# Design review: a nanobody against the bacterial repressor NrdR

Target, the transcriptional repressor NrdR: MRCPHCQSEKNTKVIDTTHDSRGGIRRRRECKKCGKRFSTNERAILAPPIVIKEDGTREAFDREKLMRGLRLACVKRPVSAADLDRIAGEIEANLQQRGKAEVSSRVIGDLVIAGLKEIDHIAYIRFALVYLGLDDLQSIRSELDRLMES

Starting nanobody: QVQLQESGGGLVQPGGSLRLSCAASGFTFDDFAMGWFRQAPGKEREFVAASNSLFGFANYADSVKGRFTISTDNAKNTVYLQMNSLNSGDTAVYYCAANEQGLNFLSLARVYGYWGQGTQVTVSS

The two are predicted to dock like this:
């Protein structure tokens, strides 16, 4: 394992191991060369599903692309990086549990909008502009009314 | 520099089809939203369709839903508009547009920072 502080290779030791609720392993590590500490996450690697977009194009699911979209929806919102990482991890776990080689981008969009609804209603509306096609004030008001009823 | 160039316009009979293309250069395609707008003589530019590259969702104006399809070819850095069942109300100059942030009112022309020159579509009997 390369130390992220001093770039020394094969000079780290594990000092703590915890399991997370998503089936991964978190390890606290210490570099033997520089003495600094860092954490790593370990997860089983499965082939990512192929995402089928609405125009029929296909691409492998990409967690970093999902994270870019989540961060964009939450620009200037009081949403922590940990909350976004949790949502992305829950979506990833859902896709793995489905076990399908292919998934519609609408499945991913449904999971994203549900996660945003739980953490920040403004981020939810921002995503809904594109995902639900809200293109005038009346449609936005209707969506806000639905949101306020729950 | 970002450049957009439309092609594929022309004269078509009612009920006919056309496929417009928009070649893009000077940007990373998967960080942009792409849109199609149109402007008939004496009218304001109106929204036709948009695609958000981050999530792959497409949005359409009500007047074209079910008849028009937006699509992309990332290898060719090109966006398409397949137009079927054309009628005289579709006669306009069609513009390709690009937006650097993919989560805006993509139906609003003012959110797009880059525009093509336009291609004429004429539907006549």
């Amino acid at each position: 394992m390369r130390c992220p502080h001093c770039q020394s290779e094969k000079n780290t030791k594990v000092i703590d191991t915890t399991h997370d609720s998503r089936g991964g392993i978190r390890r606290r590590r210490e570099c033997k060369k520089c003495g600094k500490r860092f954490s790593t996450n370990e997860r089983a690697i499965l082939a990512p599903p192929i995402v089928i977009k609405e125009d029929g194009t296909r691409e492998a699911f990409d967690r970093e692309k999902l994270m870019r979209g989540l961060r964009l929806a939450c620009v200037k919102r009081p949403v922590s990086a940990a909350d976004l990482d949790r949502i992305a991890g829950e979506i990833e776990a859902n896709l793995q549990q489905r076990g399908k080689a292919e998934v519609s981008s609408r499945v991913i969009g449904d999971l994203v909008i549900a996660g945003l609804k739980e953490i920040d209603h403004i981020a939810y509306i921002r995503f809904a502009l594109v995902y639900l096609g809200l293109d005038d004030l009346q449609s936005i008001r209707s969506e806000l009314d639905r949101l306020m009823e729950s | 520099q970002v450049q957009l160039q439309e092609s594929g316009g022309g004269l078509v009979q009612p009920g006919g089809s056309l496929r417009l293309s928009c070649a893009a250069s000077g940007f990373t395609f998967d960080d942009f939203a792409m849109g199609w707008f149109r402007q008939a003589p004496g009218k304001e530019r109106e929204f036709v369709a948009a695609s958000n590259s981050l999530f792959g969702f497409a949005n359409y104006a009500d007047s074209v839903k079910g008849r028009f399809t937006i699509s992309t070819d990332n290898a060719k850095n090109t966006v398409y508009l397949q137009m079927n069942s054309l009628n005289s109300g579709d006669t306009a100059v069609y513009y390709c547009a690009a937006n650097e942030q993919g989560l805006n009112f993509l139906s609003l022309a003012r959110v797009y920072g880059y525009w093509g020159q336009g291609t004429q579509v004429t539907v006549s009997s």

The site centred on two helical stretches of the target, Lys65 to Ala73 and Arg126 to Tyr131, against which the binder set Leu54, Phe55 and Phe57 of CDR2 and Leu103 of CDR3. On one flank, CDR2 and the nearby framework made hydrogen bonds to the target's Lys53, Glu54 and Asp55. On the other, CDR3 reached the target's Asp135 and Ile140.

All structures here were predicted, and every change in binding came from a computational assessment of those structures, not from measurement. Residues are numbered sequentially along each chain, not by an antibody scheme.

## Round 1: Ala58→Thr

Binder Ala58, in CDR2, made a backbone hydrogen bond to the target's Glu54. With threonine in its place, predicted affinity rose, and the mutation was carried forward.

Thr58 kept the backbone bond and added a side-chain hydrogen bond to the same glutamate. Pairing a hydroxyl with that acidic loop residue probably outweighed the loss of a hydrogen bond between binder Asn59 and target Val130.

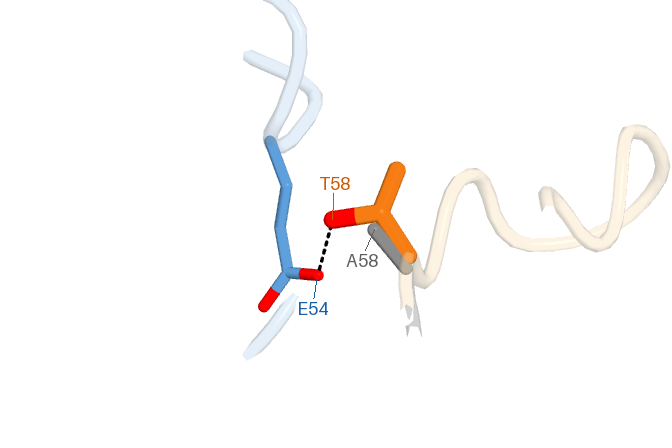
Ala58→Thr beside target Glu54, with the old side chain in gray, the new one in orange and the target in blue. Throughout, dashed lines are the polar contacts of just the one model drawn; the text goes by what most predictions agree on, which may be fewer bonds.

## Round 2: Asp30→Tyr and Gly102→Tyr

In CDR1, Asp30 formed salt bridges with the target's Lys65 and Arg68, while Gly102 in CDR3 only grazed target Val130. Changing both to tyrosine lowered predicted affinity, and neither was kept.

Tyr30 lay against the same basic residues, and Tyr102 reached target Leu72. The added packing may not have repaid the lost charge pairing, although the two mutations were not tested separately.

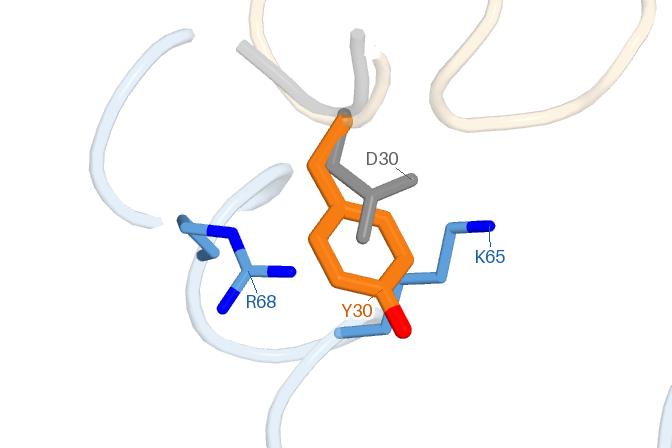
Asp30→Tyr with the target's Lys65 and Arg68.

## Round 3: Leu54→Val, Gly56→Asn and Thr58→Val

All three mutations lay in CDR2. Leu54 rested on target Lys65 and Gly69, Gly56 brushed target Lys53, Glu54 and Ser105, and Thr58 bonded to target Glu54. Predicted affinity fell sharply, and the set was dropped.

The binder could not be placed reliably, so there were no new contacts to read. Valine lacks threonine's hydroxyl, and asparagine may have crowded the glycine's position, but the cause remained uncertain.

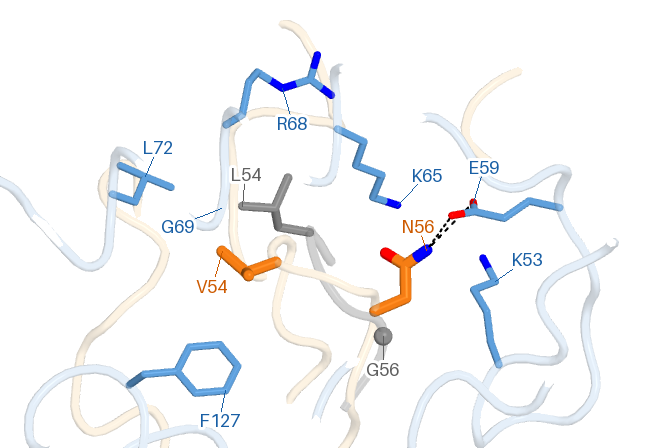
Gly56→Asn and Leu54→Val among target residues including Lys53, Lys65 and Gly69.

## Round 4: Leu54→Asn, Thr58→Ser and Phe105→Tyr

Binder Leu54 met target Lys65 and Gly69, Thr58 held target Glu54, and Phe105 lay across target Leu129, Leu134, Asp135 and Ile140. Predicted affinity fell with these replacements, leaving the round 1 design in place.

Tyr105 gained hydrogen bonds to the target backbone at Asp135 and Asp136. However, Asn54 no longer reached target Lys65, and Ser58 kept only its backbone bond. The weaker CDR2 contacts probably cost more than the tyrosine added.

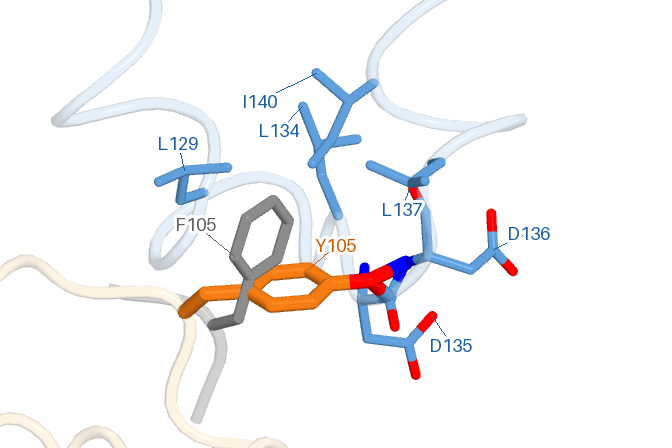
Phe105→Tyr with target Leu129, Ile140 and the stretch from Leu134 to Leu137.

## Round 5: Gly56→Ala and Leu106→Gly

Both binder residues made only light contact, Gly56 with target Lys53, Glu54 and Ser105, and Leu106 with target Val130. The pair brought a large fall in predicted affinity and was discarded.

No dependable model of the complex emerged. Removing a glycine from one loop and adding one to another may have changed the shapes those loops preferred.

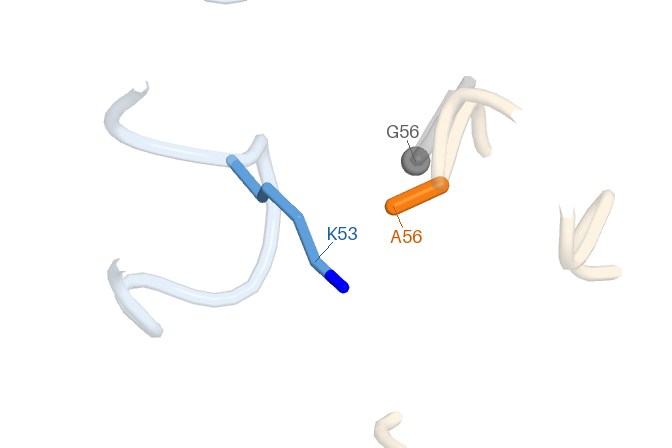
Gly56→Ala next to target Lys53.

## Round 6: Asp30→Thr and Gly56→Met

Binder Asp30 paired with target Lys65 and Arg68, and Gly56 sat at the edge of target Lys53, Glu54 and Ser105. Against the best design so far, predicted affinity fell, so both mutations were set aside.

Met56 packed against target Val51, Lys53 and Glu59 and made a backbone hydrogen bond to target Ser105. Thr30 lost the salt bridges, while binder Ser53, Leu54 and Phe57 each gave up contact. The methionine may have found room at its neighbours' expense.

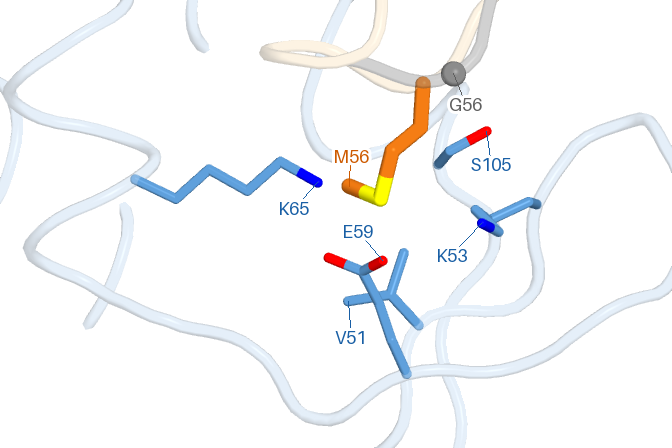
Gly56→Met with target Val51, Lys53, Glu59, Lys65 and Ser105.

## Round 7: Gln101→Asp

Gln101, in CDR3, made only glancing contact with target Leu72. Predicted affinity fell when it became aspartate, and glutamine stayed.

Asp101 formed a salt bridge with target Arg126. Elsewhere, binder Asp30 lost its bridge to target Lys65, Asn52 its packing on target Val130, and Ser53 its bond to target Lys53. These losses may have offset both the new charge pair and some added CDR2 contacts.

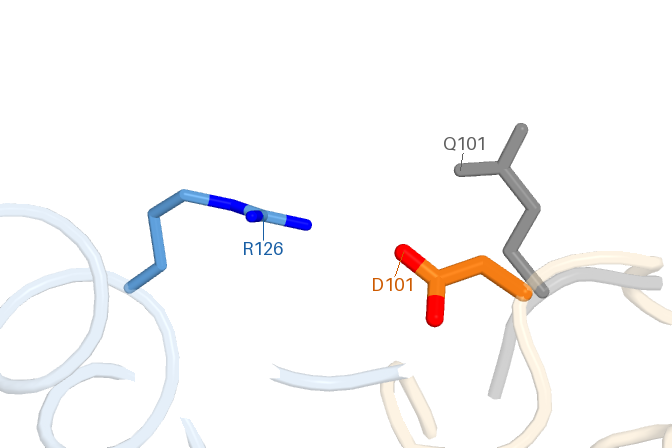
Gln101→Asp with target Arg126.

## Round 8: Phe105→Lys

The ring of binder Phe105 covered target Leu129, Leu134, Asp135 and Ile140. Lysine left predicted affinity about level and was not adopted.

Lys105 lay along target Asp135 and hydrogen-bonded to its backbone. A polar contact at this acidic edge apparently made up for the lost hydrophobic packing, suggesting that the ring was dispensable.

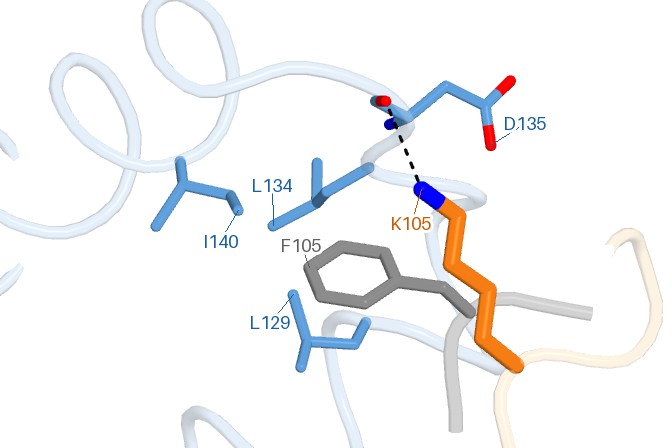
Phe105→Lys with target Leu129, Leu134, Asp135 and Ile140.

## Round 9: Asn104→Gly

Binder Asn104 only skimmed target Leu129 and Val130. Predicted affinity was essentially unchanged with glycine, and the round 1 design remained the best so far.

Gly104 made the same faint contacts, and neighbouring Leu103 gained packing on target Arg126. The asparagine side chain seemed to contribute little.

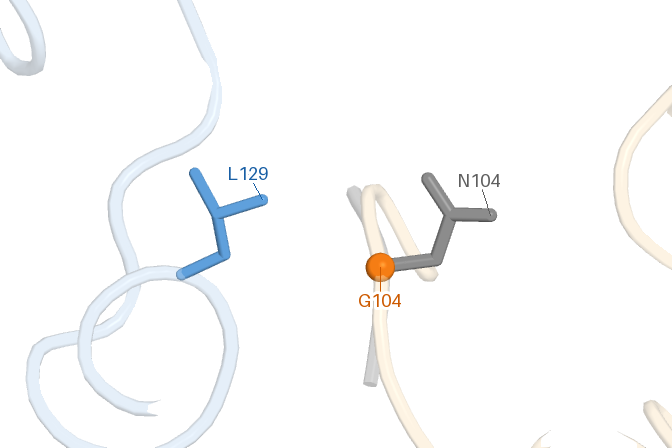
Asn104→Gly near target Leu129.

## Round 10: Asn104→Gln and Phe105→Met

In CDR3, Asn104 lightly touched target Leu129 and Val130, and Phe105 rested on target Leu129, Leu134, Asp135 and Ile140. Predicted affinity rose, and both mutations entered the best design so far.

Gln104 stayed as peripheral as asparagine had been. Met105 kept most of the ring's partners but exchanged target Leu134 for Asp136. A flexible hydrophobic chain may have fitted this edge better, though the gain could not be assigned to either mutation alone.

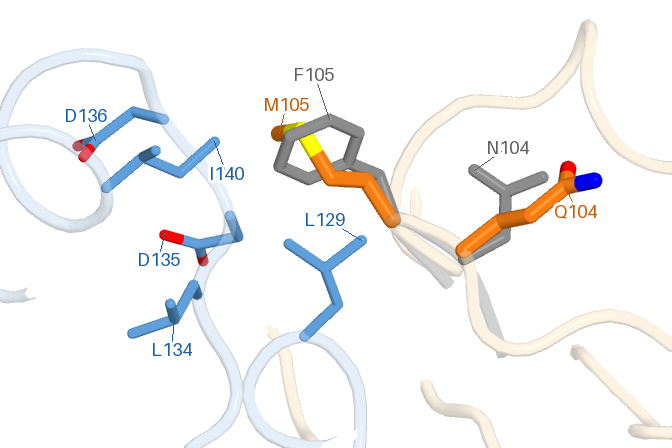
Phe105→Met and Asn104→Gln with target Leu129, Leu134, Asp135, Asp136 and Ile140.

## Round 11: Phe57→Asp and Leu103→Pro

Binder Phe57 sat against target Ser105, Gly109, Phe127 and Tyr131, while Leu103 spanned target Leu72, Ala73, Arg126 and Val130. A steep fall in predicted affinity followed, and the pair was rejected.

The prediction gave no trustworthy binding arrangement. Aspartate probably put a charge into a largely nonpolar patch, and proline would have shortened the reach of position 103 while constraining CDR3. Either could have disrupted the centre of the interface.

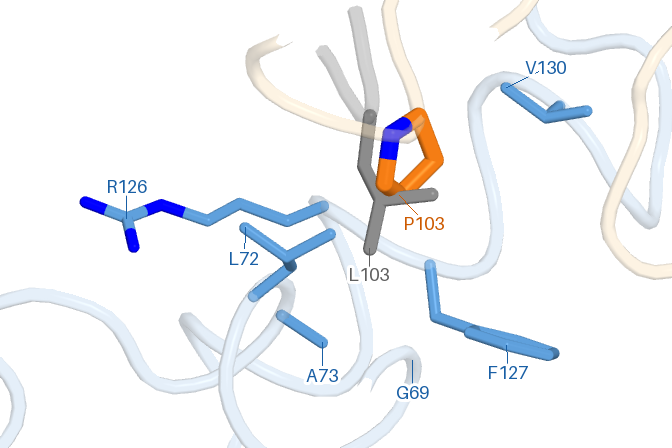
Leu103→Pro with target Gly69, Leu72, Ala73, Arg126, Phe127 and Val130.

## Round 12: Gly56→Leu and Phe57→Leu

Binder Gly56 grazed target Lys53 and Glu54, and Phe57 contacted target Ser105, Gly109, Phe127 and Tyr131. With leucine at both positions, predicted affinity fell far below that of the round 10 design, which was retained.

Leu56 found target Val51, Lys53 and Ser105. Leu57 touched target Val130 and Tyr131 but missed Phe127. Lost aromatic packing and added bulk at position 56 were both plausible causes.

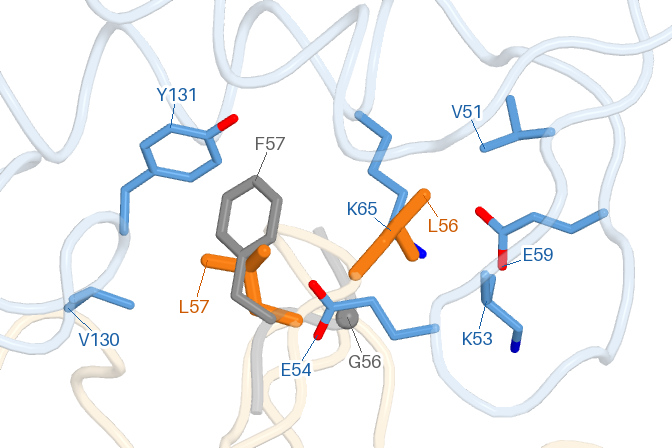
Phe57→Leu and Gly56→Leu among target residues including Val51, Lys53, Val130 and Tyr131.

## Round 13: Gly56→Glu

This round changed only binder Gly56, which lay just within reach of target Lys53 and Glu54. Predicted affinity fell heavily, and glycine was kept.

Glu56 made a salt bridge with target Lys53, but it also came close to the like charge of target Asp55, and binder Phe57 lost contact with target Ser105. Repulsion may have contributed. Since every variant with a neutral replacement had also lost ground, albeit alongside other mutations, a need for glycine's small size or backbone freedom was the broader inference.

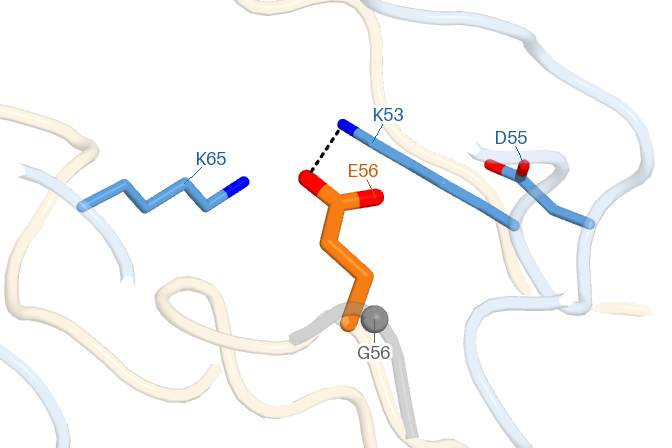
Gly56→Glu with target Lys53, Asp55 and Lys65.

## Round 14: Asn99→Val, Gln101→Asp and Gly113→Asp

Of these CDR3 residues, Asn99 and Gly113 had no consistent contact with the target, and Gln101 brushed target Leu72. Predicted affinity rose, and all three mutations were carried forward.

Asp101 again bridged to target Arg126, and binder Gly56 gained a backbone-to-backbone hydrogen bond with target Glu54. Neither Val99 nor Asp113 engaged the target steadily. Because Gln101→Asp alone had lowered predicted affinity in round 7, the bridge was not a sufficient explanation. The accompanying mutations, or those from round 10, may have shaped CDR3 to accommodate it.

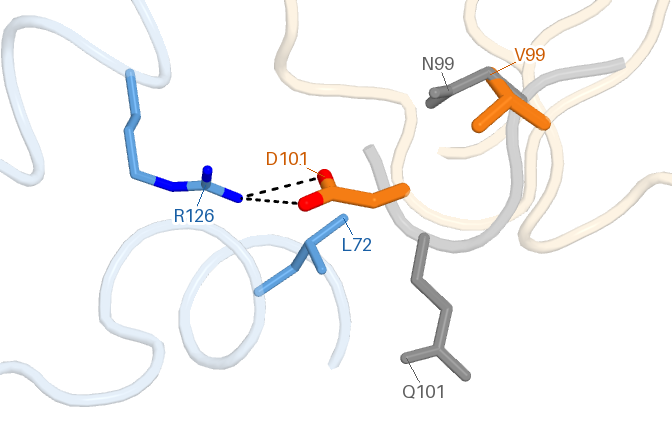
Gln101→Asp and Asn99→Val with target Leu72 and Arg126.

## Round 15: Asp101→Glu and Met105→Phe

Binder Asp101 paired with target Arg126, and Met105 lay on target Leu129, Asp135 and Asp136. Predicted affinity fell, so the round 14 design stood.

Glu101 lost the salt bridge despite carrying the same charge, which suggested that side-chain length mattered. Phe105 did not reach target Asp136, and framework Ser71 and Thr72 lost their hold on target Asp55. Either mutation could have been responsible for the fall.

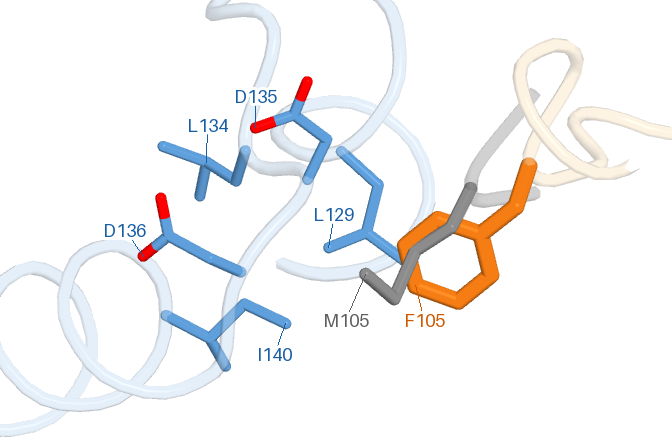
Met105→Phe with target Leu129, Leu134, Asp135, Asp136 and Ile140.

## Round 16: Phe29→Ile, Gly102→Pro and Ala109→Pro

Binder Phe29 and Ala109 made no lasting target contact, while Gly102 skimmed target Leu72 and Val130. The combination produced a fall in predicted affinity and was not kept.

Pro102 packed against target Leu72, but Ile29 and Pro109 stayed out of the interface. Binder Met105 lost target Leu129, and contacts with target Asp55 shifted from the framework to CDR2. The prolines may have distorted CDR3, or replacing Phe29 may have unsettled the binder's own packing.

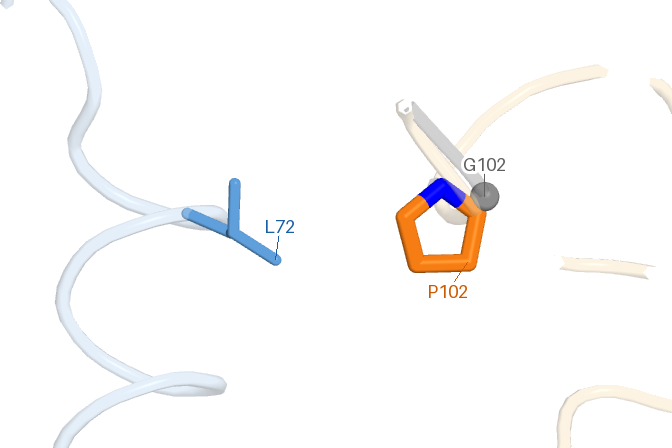
Gly102→Pro beside target Leu72.

## The resulting design

The best design overall came from round 14. It carried Ala58→Thr, Asn99→Val, Gln101→Asp, Asn104→Gln, Phe105→Met and Gly113→Asp. Its predicted affinity was far above that of the starting nanobody, and its interface was modelled with confidence.

Final nanobody: QVQLQESGGGLVQPGGSLRLSCAASGFTFDDFAMGWFRQAPGKEREFVAASNSLFGFTNYADSVKGRFTISTDNAKNTVYLQMNSLNSGDTAVYYCAAVEDGLQMLSLARVYDYWGQGTQVTVSS

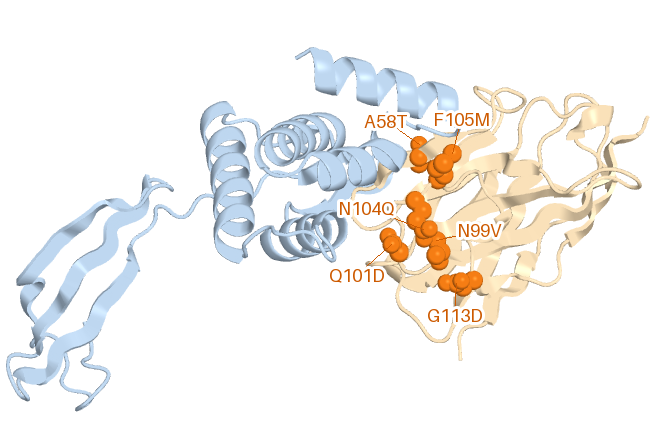
The whole final complex, with the target in pale blue, the binder in pale orange and the side chains that differ from the start as orange spheres.

## What NrdR wants from a binder

The predictions favored a hydrophobic centre. Binder Phe55 and Phe57 met target Phe127, with Phe57 extending to target Val130 and Tyr131, and binder Leu103 spanned the two helical stretches. Both variants that replaced Phe57 fell sharply in predicted affinity, though each carried a second mutation.

Around that centre, they favored short, well-placed polar side chains. Binder Thr58, bonding to target Glu54, gave the only gain traced to a single mutation. An aspartate in CDR1, Asp31 in the final model, paired with target Arg68. Binder Asp101 reached target Arg126 where glutamate did not, but featured in a gain only alongside other CDR3 changes. Binder position 105 was more permissive, tolerating lysine and holding methionine in the best design.

The predictions argued against any of the side chains tried at binder Gly56, and against combinations that removed the charge at position 30 or put proline into CDR3. New contacts often accompanied a fall in predicted affinity, so the favored approach was to add them while preserving the hold of CDR2 and the framework on the target's Lys53, Glu54 and Asp55.